# Designing a helical minibinder against the exodeoxyribonuclease 7 small subunit

Target, exodeoxyribonuclease 7 small subunit from Ignavibacteria: MAAKEEGFEYSLKRLQQIVETLEEGAVSLEDVMKMYEEGVELSKRCLMQLQQVELRLKKLSKEMNGRFQLSDEALKE

Starting binder, a 73-residue minibinder: MSDELIKKLDEMMEKYAKEPDSPFSKSARLFLRALKTFYKYAKAFGGDTDEVEKIAEDVLKTAEDILKLLEER

Exodeoxyribonuclease 7 degrades single-stranded DNA, and this small subunit is one of its two kinds of chain. The structures here are computed, and each effect below is read from an interface score given by a structure prediction model, so nothing has been measured in a lab.

The site is a helical surface with a greasy centre and a charged rim. Binder helix 2 lies along it: F31 reaches target F8, L12, L15, C46, L47 and L50, while F38 covers target Y36, G39 and V40. Binder helix 3 adds I66 over target L50, V53, E54 and L57, and E51 in a salt bridge with target K44. Binder D65 sits close to target E54, which carries the same charge.

## Helix 2 and helix 3 around target V32, K44 and L47

The first candidate makes three replacements, F45Y, E51I and V59T. It underperforms the starting design by a wide margin in silico, so the starting design stays the best design so far. F45 packs on target V32, E51 pairs with K44, and V59 packs on L47. The model finds no reliable placement for the variant, so there are no new contacts to compare. Losing the charge that answers K44 may contribute.

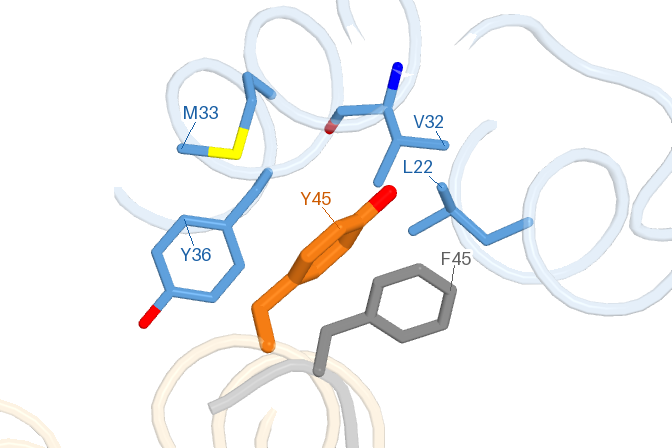
Binder F45Y near target L22, V32, M33 and Y36, with the old side chain gray, the new one orange and the target blue; the variant is laid onto the earlier design's pose. The close-ups each come from a single predicted structure, whose polar contacts are dashed; the text goes by what most predictions agree on, which may be fewer bonds.

The next candidate combines F24V, A34F and D58S. It is predicted to be strongly damaging and is dropped. V24 keeps target L50 but loses V53, and S58 swaps packing on L47 for a hydrogen bond to Y36. A34 touches only L15, whereas F34 spreads over L15, I18, V19, L22, M35, Y36 and G39, and the whole pose changes. The likeliest reason is size: a bulky ring where a small residue sat.

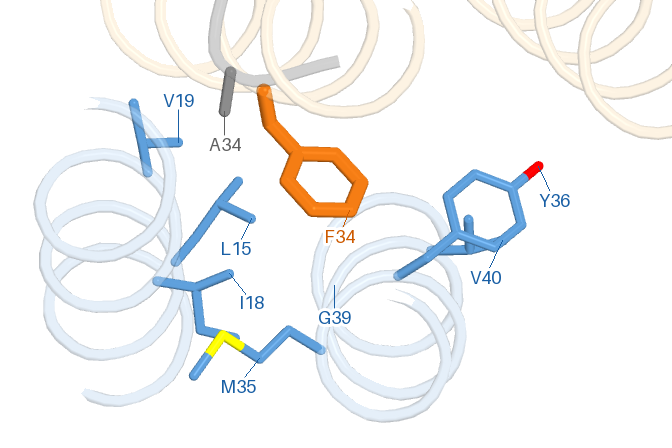
Binder A34F near target L15, I18, V19, M35, Y36, G39 and V40, with the old binder laid onto the new pose.

A28V, E51D and D65P come next, again on the starting design. This set is predicted to be neutral, and it is not carried forward. V28 gains no lasting contact. D51 only grazes V40 and K44, so the salt bridge goes, and P65 has little contact with E54. Aspartate keeps the negative charge but is shorter than glutamate, which probably explains the weaker reach to K44.

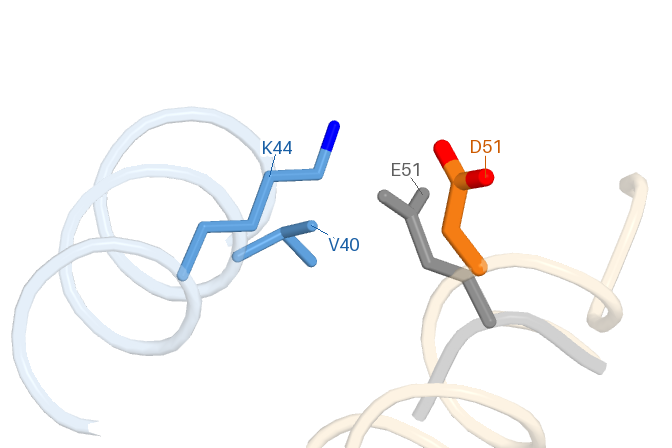
Binder E51D near target V40 and K44.

## The helix 2 face over target L22 and Y36

The following candidate carries Y41D, D48M, E51V and D58Y. It is expected to be a far weaker binder than the starting design, which remains the reference. Y41 packs on target L22 and hydrogen-bonds to its backbone, the backbone of D48 bonds to Y36, E51 pairs with K44, and D58 packs on L47. No trustworthy pose emerges for the variant. A charged D41 beside greasy L22 is a plausible problem, though four changes at once hide the cause.

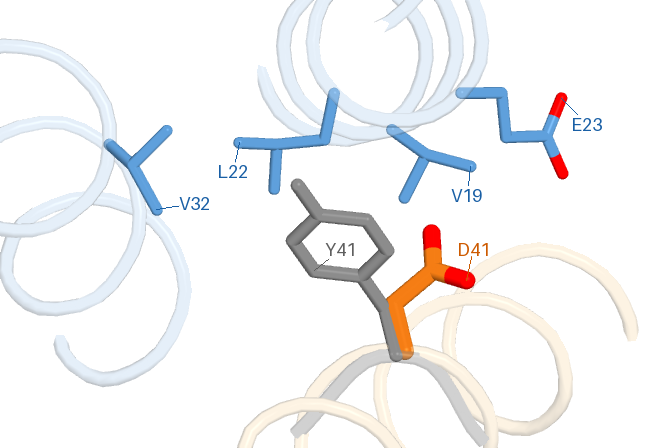
Binder Y41D near target V19, L22, E23 and V32, with the variant laid onto the earlier design's pose.

F38Q, D58M and T62K are tested together. The modelled interaction gets weaker, and the set is discarded. Q38 still packs on target Y36 and G39, and adds hydrogen bonds to S43 and to the backbone of V40. M58 stays on L47, and K62 gains a salt bridge with E54. The new polar contacts don't make up the difference, perhaps because Q38 gives up an aromatic ring in a greasy spot.

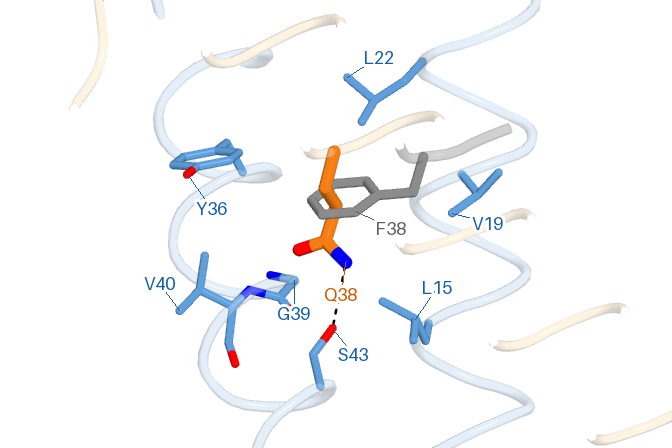
Binder F38Q near target L15, V19, L22, Y36, G39, V40 and S43.

Another candidate joins F38P, Y41F and I66M. It is predicted to be highly deleterious, and the starting design still leads. The originals are F38 on target Y36, G39 and V40, Y41 on L22, and I66 on L50, V53, E54 and L57. The variant's position is too uncertain to read. Proline is a poor fit inside a helix, so F38P is a reasonable suspect, but not an isolated one.

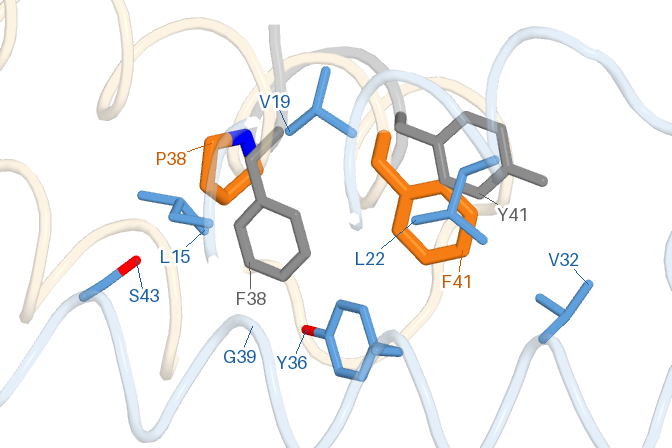
Binder Y41F and F38P near target L15, V19, L22, V32, Y36, G39 and S43, with the variant laid onto the earlier design's pose.

## From target F8 along to E54

P23F, F31V and D65N form the next candidate. It outperforms the starting design in silico and becomes the best design so far. P23 has no steady contact, while F23 packs on target E9 and L12. F31 gives up most of its broad footprint, and V31 keeps only C46. At the other end, N65 still packs on E54 and now hydrogen-bonds to it. Asparagine removes the like charge while keeping a polar partner for E54, which may help, but the gain belongs to the set.

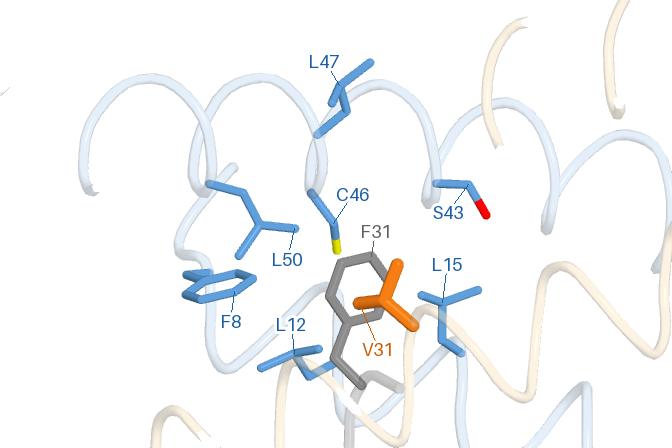
Binder F31V near target F8, L12, L15, S43, C46, L47 and L50.

Built on that design, the next candidate has F24L, A28V and Y41V. Its modelled interaction gets stronger, and all three replacements are carried forward. L24 packs on target V53 but no longer on L50, which V28 now brushes. Y41 loses its packing on L22 and V32 and its bond to the L22 backbone, while V41 packs on Y36 instead. The contact list is no richer, so it doesn't explain the improvement.

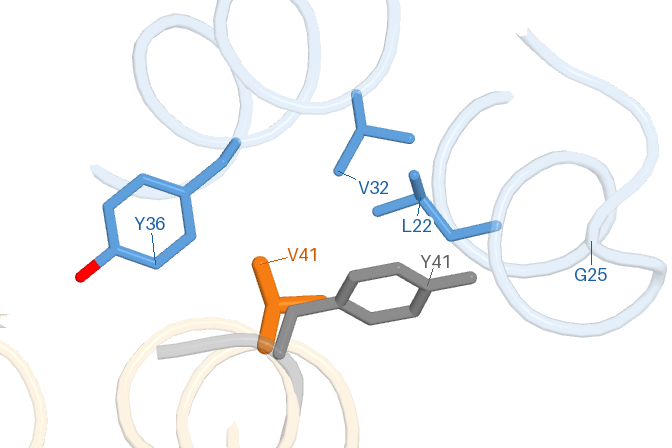
Binder Y41V near target L22, G25, V32 and Y36.

A42V, V52I and I55L follow. They are predicted to be tolerated, with no clear change, and the best design so far stays as it is. V42 packs on target Y36 just as A42 does. I52 touches Y36 and V40 only lightly, and L55 keeps K44 but drops S43. All three swap one greasy side chain for another, which fits a level result.

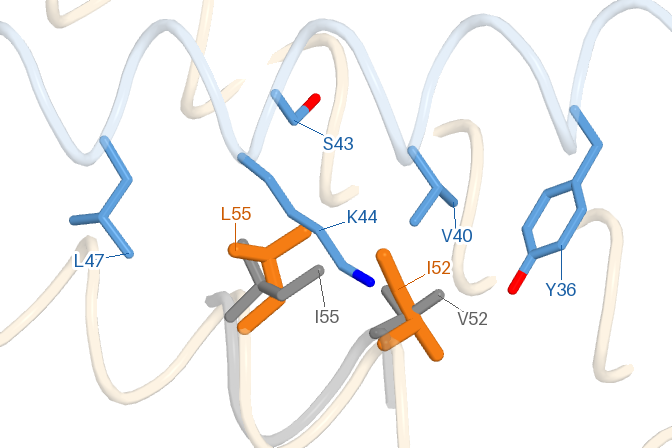
Binder I55L and V52I near target Y36, V40, S43, K44 and L47.

## The helix 2 stretch facing target L12, L15 and Q16

The next set is L30Y, A34L, D48H and V59A. It underperforms the best design so far by a large margin in silico and is left out. Y30 keeps target L12 and hydrogen-bonds to Q16, L34 extends from L15 to L12 and Q16, the backbone of H48 bonds to Y36, and A59 nearly loses L47. Meanwhile F23 lets go of F8 and L12. Added bulk at 34 may be what disturbs the packing.

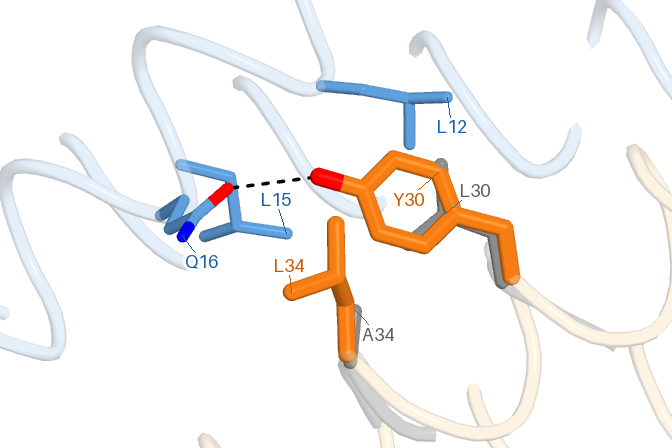
Binder A34L and L30Y near target L12, L15 and Q16, with the old binder laid onto the new pose.

K26R, R29I and D58S are then tried. The result is predicted to be neutral, and the set isn't adopted. Neither K26 nor R29 has a steady target contact before or after replacement, and S58 packs on target L47 as D58 does. With the contacts unchanged, a flat outcome is unsurprising.

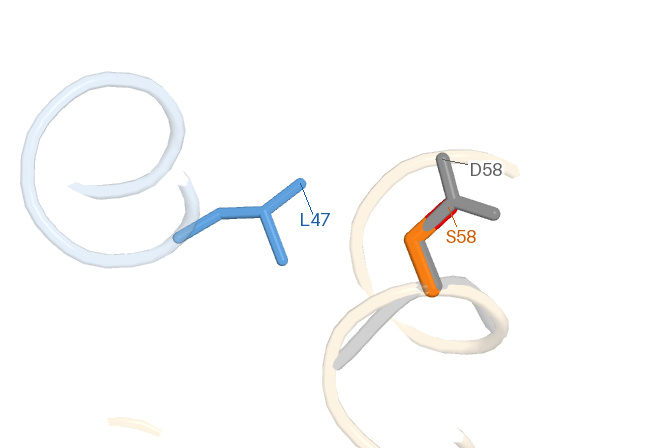
Binder D58S near target L47.

Next come F23A, A34N and A42F. This candidate is expected to be a much weaker binder, so the earlier design is kept. A23 loses target F8 and L12 entirely, N34 packs on L15 and Q16, and F42 stays on Y36. Replacing a large aromatic with alanine removes greasy surface at F8 and L12, a likely part of the loss.

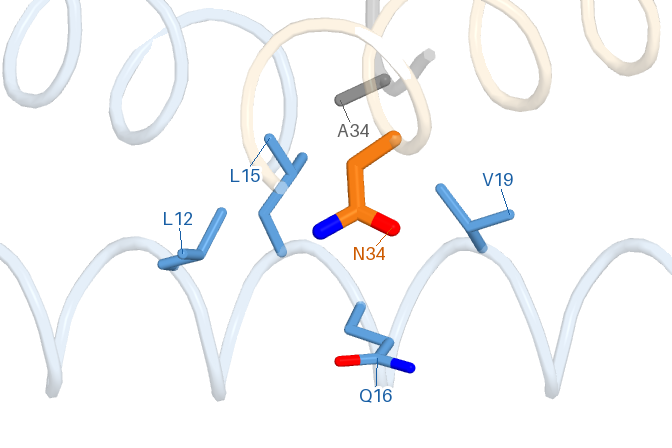
Binder A34N near target L12, L15, Q16 and V19.

L24F, A34E, L35V and E72D are combined in another candidate. They are predicted to be severely damaging together, and none is retained. F24 holds target V53, E34 packs on L12, L15 and Q16, V35 has only a marginal contact, and D72 loses the hydrogen bond to S61. F23 again parts from F8 and L12. A charge at 34, set against leucines, is a sensible suspect.

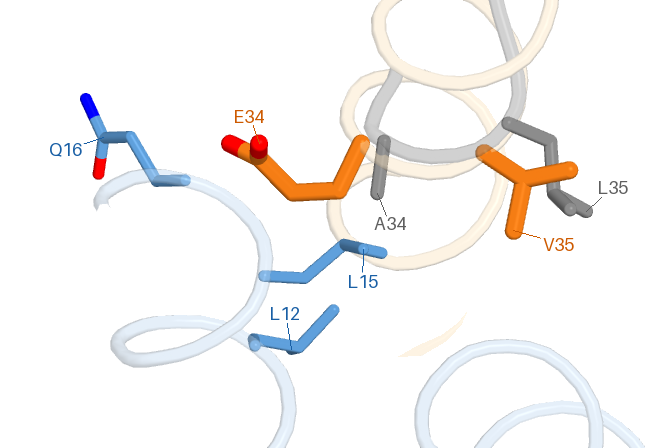
Binder A34E and L35V near target L12, L15 and Q16, with the old binder laid onto the new pose.

## From F38 to the end of helix 3, and the turn

F38W, T62G and I66A are the next three replacements. The modelled interaction becomes far weaker, and the best design so far is unchanged. By this stage F38 packs on target L15, I18, L22, Y36 and G39, T62 on L50 and Q51, and I66 on V53, E54 and L57. The variant yields no dependable pose. G62 and A66 both shed side-chain bulk, and W38 adds it, so any of them could matter.

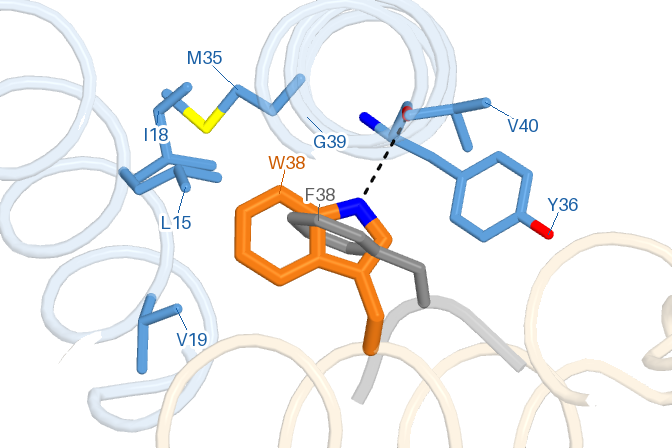
Binder F38W near target L15, I18, V19, M35, Y36, G39 and V40.

The candidate with L24F, S27Q and L69I underperforms in silico, and its replacements are set aside. F24 regains target L50 alongside V53, and I69 still packs on L57 and K58. Q27, however, keeps L12 without F8, and F23 loses both. A larger, more polar residue at 27 may crowd this greasy end.

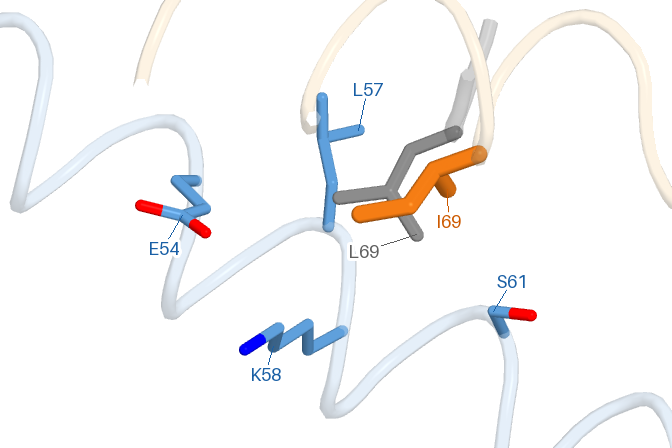
Binder L69I near target E54, L57, K58 and S61.

A42V, V52I and I55L return, now with R73Q. This candidate is predicted to be advantageous and becomes the best design so far. V42 remains on target Y36, I52 lightly meets Y36 and V40, and L55 packs on S43 and K44. Q73 just reaches L57 and L60, where R73 has no steady contact. The first three were level without R73Q, so the gain appears only when it is added, yet such faint contacts hardly explain it.

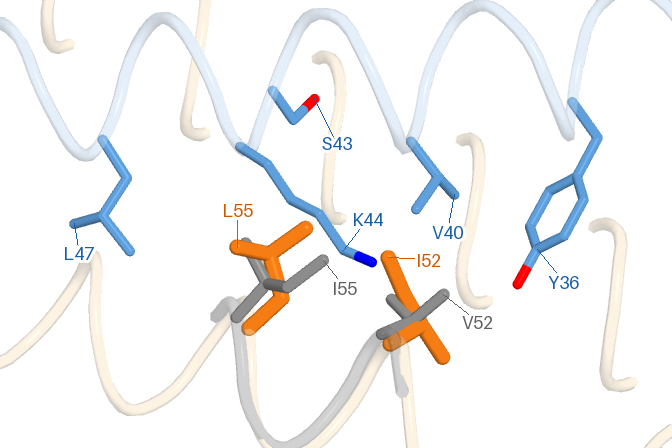
Binder I55L and V52I near target Y36, V40, S43, K44 and L47.

S27A, F45Y and G47M are placed on that design. They are predicted to be tolerated, with no real gain, and are not taken up. A27 keeps target L12 but loses F8, Y45 keeps L29 and V32 but loses M33, and M47 newly packs on M33 and Y36. The gains and losses may simply offset each other.

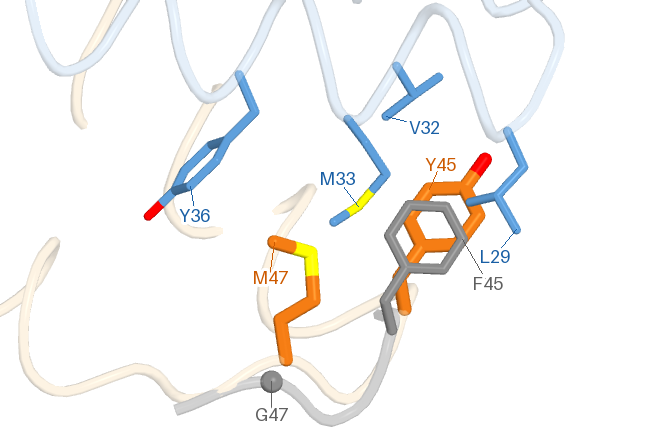
Binder F45Y and G47M near target L29, V32, M33 and Y36.

## The resulting interface

Final design: MSDELIKKLDEMMEKYAKEPDSFLSKSVRLVLRALKTFYKVVKAFGGDTDEIEKLAEDVLKTAENILKLLEEQ

The overall best is the design that took up A42V, V52I, I55L and R73Q. It is predicted to be a far stronger binder than the starting design.

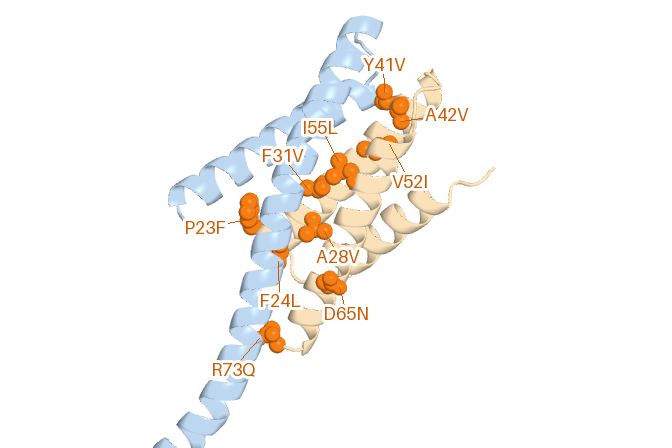
The whole final complex, with the target pale blue, the binder pale orange and the side chains that differ from the start shown as orange spheres.

## What this target wants from a binder

The predictions favor a greasy helix 2 with an aromatic at each of two places. F23 covers target F8 and L12, and every candidate in which it loses them scores worse. F38 sits among L15, L22 and Y36, and the sets replacing it with glutamine, proline or tryptophan all fall behind. Between them, position 34 seems to need a small, uncharged residue against L15: phenylalanine, leucine, asparagine and glutamate all appear in heavily losing sets, though never alone.

On helix 3, I66 is worth keeping over L50, V53 and E54, since the sets with methionine or alanine there fail badly. Near E54, asparagine at 65 looks better suited than a like-charged aspartate. An acid at 51 suits K44; the sets with isoleucine or valine there do poorly, while aspartate comes out level.

Other positions are more forgiving. Valine at 41 and 42, and leucine at 55, sit well in the best design, and serine at 58 is tolerated in one set. What the predictions advise against is bulk or charge at 34, and trading F38's ring for polar contacts. Because the replacements came in groups, these remain leads to test one at a time.